# Substitutions in a nanobody against small ribosomal subunit protein bS6

The target was small ribosomal subunit protein bS6 from the PVC group; the sequence used may be a single domain of it.

Target sequence: MRRYEAMVIFPGEMDTEQLNAAVEAVRKEVEAAGGTVDNVTRMGKRTFARILQSPRKLAEGYYVLYELRLDPAKVDALRGRLALRDEVYRVQIVRIEEREQAAGSVRSKDEPGEAVGAEADKR

Starting nanobody (VHH), numbered sequentially: QVQLQESGGGLVQPGGSLRLSCTASESIALIYIMGWYRQISGKERELVARIILGNGRADYSDSVKGRFTITRDNTKNTVYLQMNSLKRGDTAVYYCNARVWEDWTPEDIWGQGTQVTVSS

Folding the sequences together gives this model.
Amino acid sequence: MRRYEAMVIFPGEMDTEQLNAAVEAVRKEVEAAGGTVDNVTRMGKRTFARILQSPRKLAEGYYVLYELRLDPAKVDALRGRLALRDEVYRVQIVRIEEREQAAGSVRSKDEPGEAVGAEADKR
Amino acid sequence: QVQLQESGGGLVQPGGSLRLSCTASESIALIYIMGWYRQISGKERELVARIILGNGRADYSDSVKGRFTITRDNTKNTVYLQMNSLKRGDTAVYYCNARVWEDWTPEDIWGQGTQVTVSS
């Protein structure tokens, strides 16, 4: 289990009930993947930096930050499942480094995908 | 696009206190974590404290726990680092950091650095 941040964007045209349901649906997907949601922070409705990437005039979205714990092997599957949901406009998941444990032994972050095996060898 | 303006450094005696501030410029980029790193002469830059702007949760390095406190004022896009019980080993250049989402990659934005000197 590792700690992750997931930023999920929901369409800005959602009303409060739709947004609440969508936020809960994402939590359930994390739990179905065997993860735990430690916190959900609504960052508010925001204008997209690149409107031209929207398939329509969707210029705004609700940004919701999930702090979660998940098996690293499940992250790509979770991202894929979330991205297929109609109410999820965008999703990205990034790992959180735990600095208290790594003082003095870890360089900067590595390229994704290879640190897991190396950690087991290095202690 | 995001720029950070730092203030509050200086010279202080051991046991003294300083308060740093860092203000982020307005931007359409989502700034979601702000914090402070420091570079002690001859060492690599290290985390001091960080705070999630959306909920106020903070993390500290072990070396400053109990002495330093990070706080936020989201109405001013500003974070503060209160540094109490300063020691000579806290002498460093302190850098404000902001993590932003701009193109689906989190990026780190850095301030210019503020010298803090703890000397008798």

All structures and binding outcomes described here are computational predictions; none was measured in an assay.

## CDR1, CDR2 and CDR3 in the starting design

The first candidate carried Y32K/R50Y/P106A, one substitution in each CDR. The starting design had no reliably predicted placement on the target, so no contacts could be assigned to Y32, R50 or P106. Predicted binding was reduced, and the starting design remained the working design. The candidate had no reliable placement either, so the contacts cannot explain the result or separate the three changes.

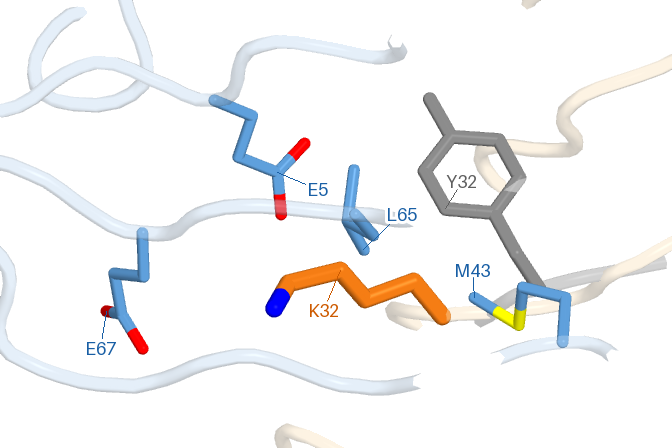
Close-up of Y32K, with the old side chain in gray, the new one in orange and target residues E5, M43, L65 and E67 in blue. The close-ups each come from a single predicted structure, whose polar contacts are dashed; only those that persist from model to model count as bonds in the text.

The next candidate, N55Y/D59S, changed two polar CDR2 residues, again with no assignable contacts beforehand. Y55 would bring a large aromatic ring, while S59 would remove a negative charge. Predicted binding was essentially unchanged, and neither substitution was kept. With the placement still unresolved, this says little about either position.

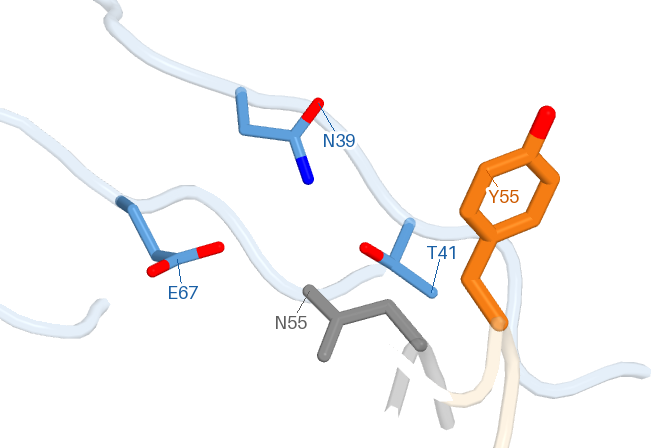
Close-up of N55Y, with target residues N39, T41 and E67.

## The CDR3 positions 101 and 104

W101M/W104F replaced two tryptophans in CDR3, one with a flexible, unbranched side chain and the other with a smaller aromatic ring. The contacts of both tryptophans were unknown. The predicted effect was strongly positive, and both substitutions were carried into the working design.

A reliable placement now appeared. M101 rested against the target's M7, Y63 and Q92. F104 lay against the target's I9, F48, Y89 and R90, and its backbone hydrogen-bonded to target Q92. A likely reason is that the smaller side chains were easier to accommodate on this largely hydrophobic patch, though the pair was tested only together.

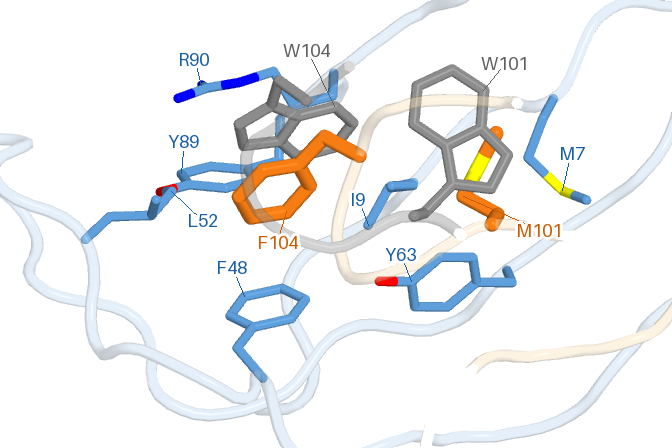
Close-up of W104F and W101M, with target residues M7, I9, F48, L52, Y63, Y89 and R90.

## CDR1 beside the CDR3 loop

A29F/L30S/D103N was built on that design. A29 came only marginally near target R46, whereas L30 sat against the target's M43, R46 and Y63. D103 touched target F48 and A49, its side chain hydrogen-bonded to the backbone of target A49 and R50, and its own backbone hydrogen-bonded to target Y63.

The candidate fell far behind in the prediction, and the working design stood. No reliable placement remained. Serine offers less hydrophobic surface than leucine, and asparagine lacks aspartate's charge; either change may have contributed, as may F29, and the candidate cannot tell them apart.

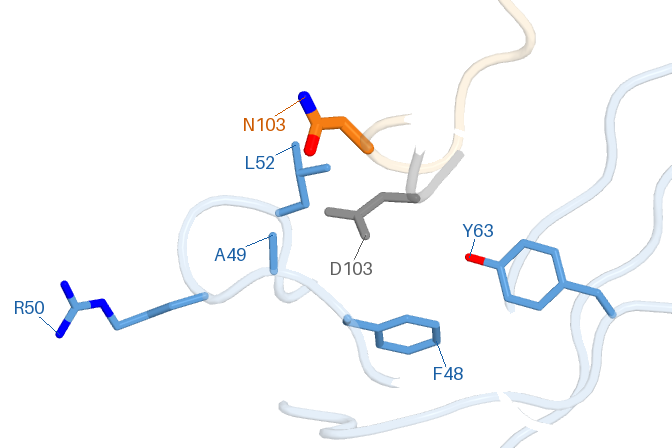
Close-up of D103N, with target residues F48, A49, R50, L52 and Y63.

L30T/F104V changed two hydrophobic contacts at once. L30 still met target M43, R46 and Y63, and F104 still covered target I9, F48, Y89 and R90 while its backbone bonded to Q92. Predicted binding was greatly reduced, so neither substitution was kept. The placement was again lost. Threonine is more polar than leucine, and valine is smaller than phenylalanine and has no ring, so lost hydrophobic contact is a plausible cause, but its source was not isolated.

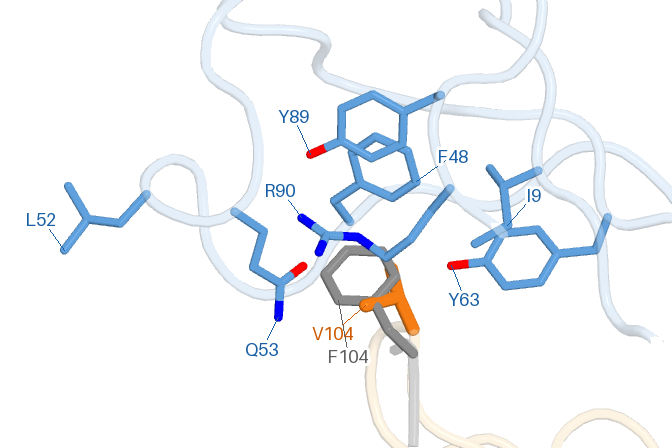
Close-up of F104V, with target residues I9, F48, L52, Q53, Y63, Y89 and R90.

## CDR2 position 50 and its surroundings

R50K was a single substitution that preserved positive charge. The binder's R50 formed a salt bridge with target E5 and rested against target I96, despite lying near the like-charged target R3. The candidate came out far behind in the prediction, and R50 stayed.

K50 paired with target E100 instead, and the whole placement shifted. Binder I28 gained contact with target A49 and P106 with target V94, while M101 lost its contact with target Q92. Positive charge alone therefore appeared insufficient here; arginine's larger, differently shaped end group may suit the site better.

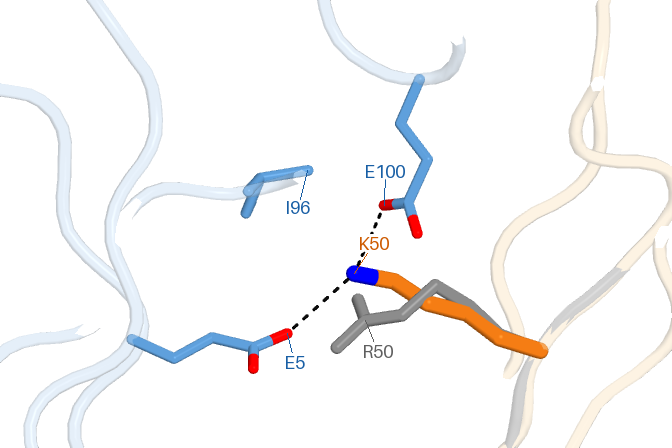
Close-up of R50K, with the old binder laid onto the new pose and target residues E5, I96 and E100.

D59S/P106S paired a CDR2 change with one in CDR3. D59 made a salt bridge with target R3, although it also lay near the like-charged target E67, and P106 rested against target Q92. Predicted binding was reduced, and the working design was retained.

S59 only just reached target R3. S106 hydrogen-bonded to target Q92 through both its side chain and its backbone, but F104's backbone bond to Q92 disappeared, as did M101's contact with that residue. Losing the charge at position 59 probably weakened the pairing with R3, yet the share owed to each substitution is unknown.

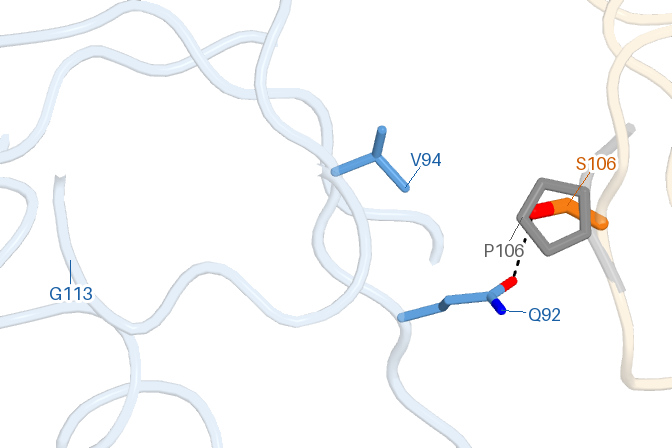
Close-up of P106S, with target residues Q92, V94 and G113.

R50G/F104I then altered both the charged CDR2 position and the CDR3 aromatic. R50 still bridged to target E5 and touched I96; F104 retained its contacts with target I9, F48, Y89 and R90 and its backbone bond to Q92. The predicted effect was strongly negative, and both original residues were kept. No reliable placement survived. Glycine has no side chain to replace arginine's charge or reach, which may account for part of the loss, but the pair does not separate the two positions.

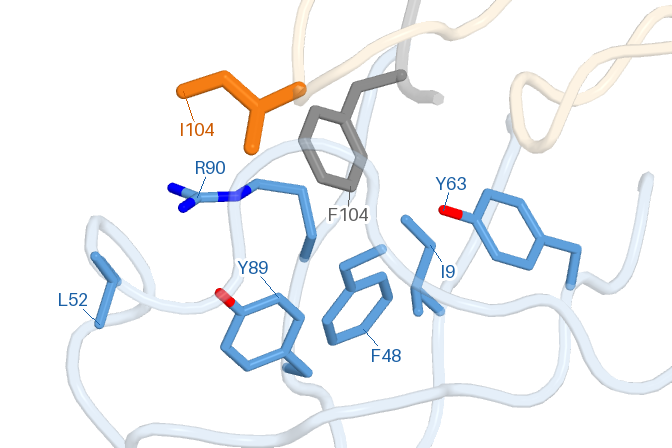
Close-up of F104I, with target residues I9, F48, L52, Y63, Y89 and R90.

## CDR3 position 101 and CDR1 position 32

M101L exchanged one hydrophobic side chain for another of similar size. M101 had been in contact with target M7, Y63 and Q92. Predicted binding was greatly reduced, and methionine was retained. L101 still touched M7 and Y63 but no longer Q92, and L30 lost its contact with Y63. These modest differences do not explain so large an effect; leucine's branched, less flexible shape is only a possible factor.

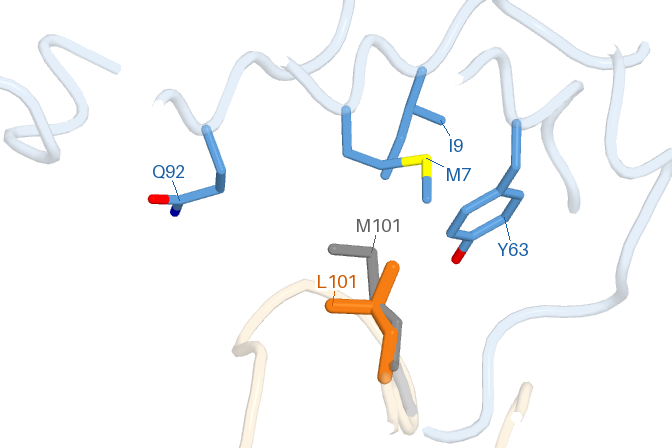
Close-up of M101L, with target residues M7, I9, Y63 and Q92.

Y32I/D59E removed an aromatic ring from CDR1 and lengthened an acidic side chain in CDR2. Y32 rested on target M7, M43 and L65, while D59 paired with target R3 near E67. The candidate ranked far behind the working design, which was left unchanged. Its placement was no longer reliable. Isoleucine is hydrophobic but lacks tyrosine's ring and hydroxyl, while glutamate keeps the charge on a longer side chain. Either difference could matter, and neither was tested alone.

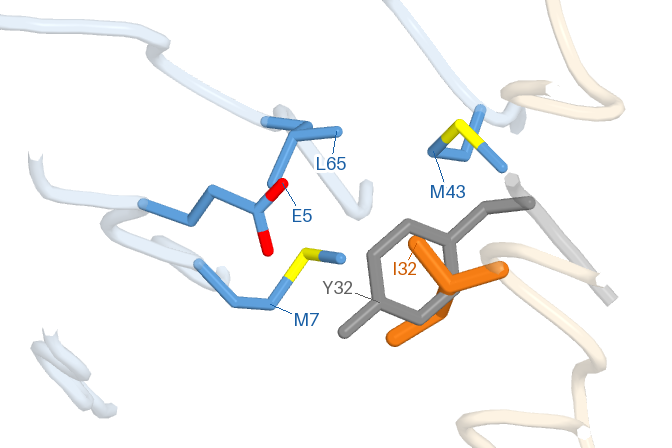
Close-up of Y32I, with target residues E5, M7, M43 and L65.

## The CDR2 positions 54 and 57

R57K was another exchange of arginine for lysine. Binder R57 formed a salt bridge with target E67 and touched N39, with the like-charged target R3 nearby. Predicted binding was about the same, and R57 was left in place. K57 reproduced all of these contacts, consistent with a position where positive charge matters more than the exact side chain.

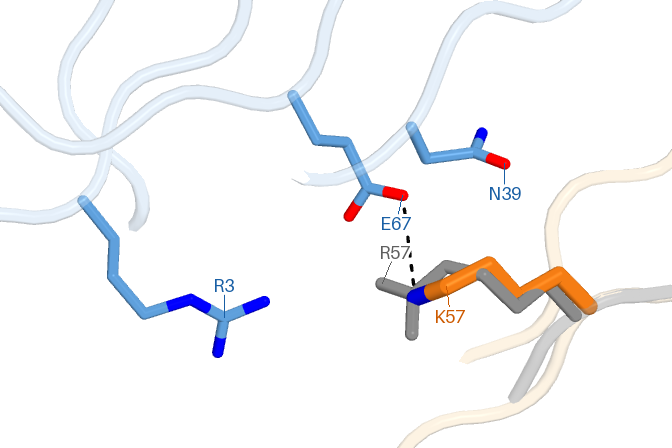
Close-up of R57K, with target residues R3, N39 and E67.

G54Q added a long polar side chain where glycine had only brushed target T41 and M43. This candidate came out ahead in the prediction, and Q54 entered the working design. Q54 settled against both T41 and M43, although I52 and N55 lost their contacts with T41. The added side-chain surface probably outweighed those losses.

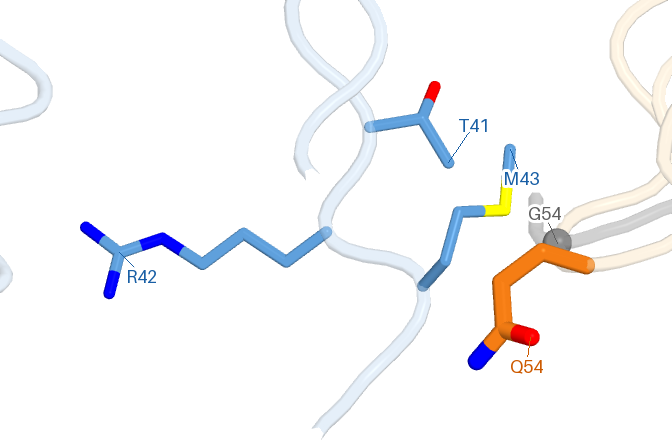
Close-up of G54Q, with target residues T41, R42 and M43.

R57K was then repeated in the presence of Q54. R57 still bridged to target E67 and rested against N39 and E67. Once more the prediction showed no meaningful difference, and arginine stayed. K57 kept the salt bridge and the N39 contact, again suggesting that either positively charged residue can serve here.

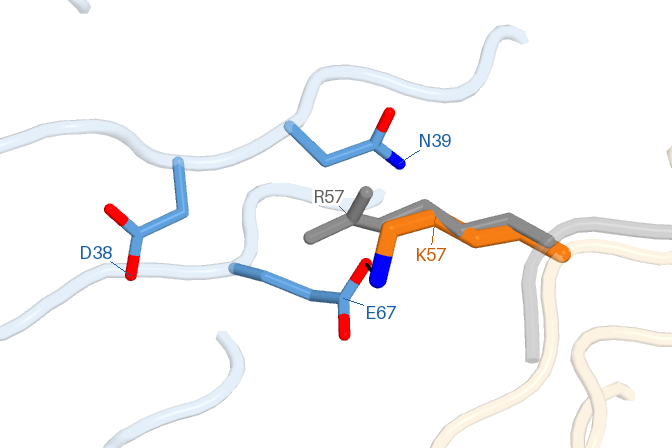
Close-up of R57K, with target residues D38, N39 and E67.

## CDR1 and the far end of CDR3

I28T/I33V/D108P combined two CDR1 changes with one in CDR3. The backbone of I28 hydrogen-bonded to target R46, I33 sat against target L65, and D108 touched target V106. Predicted binding was improved, and all three substitutions were carried forward.

T28 kept the backbone bond, V33 made only slight contact with target E5 and L65, and P108 had no steady target contact. Elsewhere, binder R50 gained a salt bridge with target E67. D103 gained one with target R50 while giving up its contacts with F48 and A49. The new charge pairs may have helped, but the gain belongs to the set, not to any one substitution.

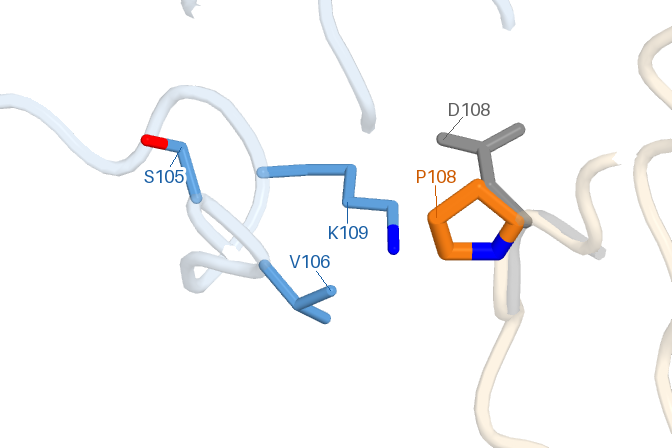
Close-up of D108P, with target residues S105, V106 and K109.

F104I was next tested alone. F104 now lay against target I9, F48, L52 and R90, with its backbone bonded to Q92. Predicted binding was reduced, and phenylalanine was kept. I104 had no steady target contact, and the placement shifted: D103 lost its salt bridge with target R50, and P106 lost its contacts with Q92 and V94. Isoleucine is hydrophobic too, so the missing aromatic ring is a likely reason.

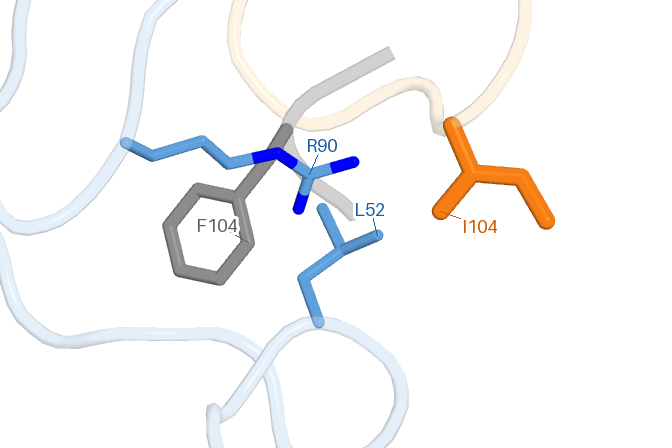
Close-up of F104I, with the old binder laid onto the new pose and target residues L52 and R90.

## The complete predicted interface

The best design overall was the one carrying W101M/W104F/G54Q/I28T/I33V/D108P, with predicted binding far better than that of the starting design.

Final nanobody: QVQLQESGGGLVQPGGSLRLSCTASESTALIYVMGWYRQISGKERELVARIILQNGRADYSDSVKGRFTITRDNTKNTVYLQMNSLKRGDTAVYYCNARVMEDFTPEPIWGQGTQVTVSS

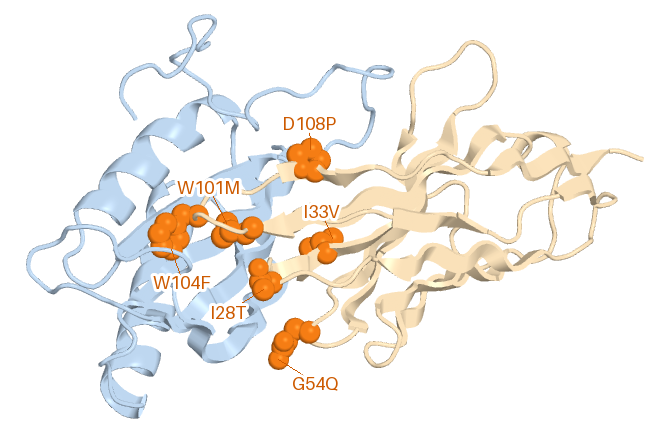
The whole final complex, with the target in pale blue, the binder in pale orange and the side chains that differ from the start as orange spheres.

## What this target wants from a binder

The predictions favor a hydrophobic CDR3 centered on F104 and M101. Position 104 calls for an aromatic ring: isoleucine fell behind when tested alone, and valine and isoleucine also fell behind in combinations. Phenylalanine came out ahead of tryptophan only alongside the change at 101. Position 101 favors methionine, since leucine alone was far worse, for reasons the contacts leave open.

In CDR2, the predictions favor arginine at 50, facing target E5 and E67, and lysine is a poor substitute. At 57, arginine and lysine appear interchangeable opposite E67. Position 54 benefits from a side chain such as glutamine that can reach T41 and M43.

Other lessons are less certain. L30, Y32, D59, D103 and P106 all make contacts worth preserving, but their replacements were tested only in combination. The framework also contributes, with Y37, E44, R45, E46, L47 and W110 meeting target residues E97 to Q101, though none of these was varied. Overall, the predictions advise against removing the ring at 104, treating lysine as equivalent to arginine at 50, or changing several contact residues at once.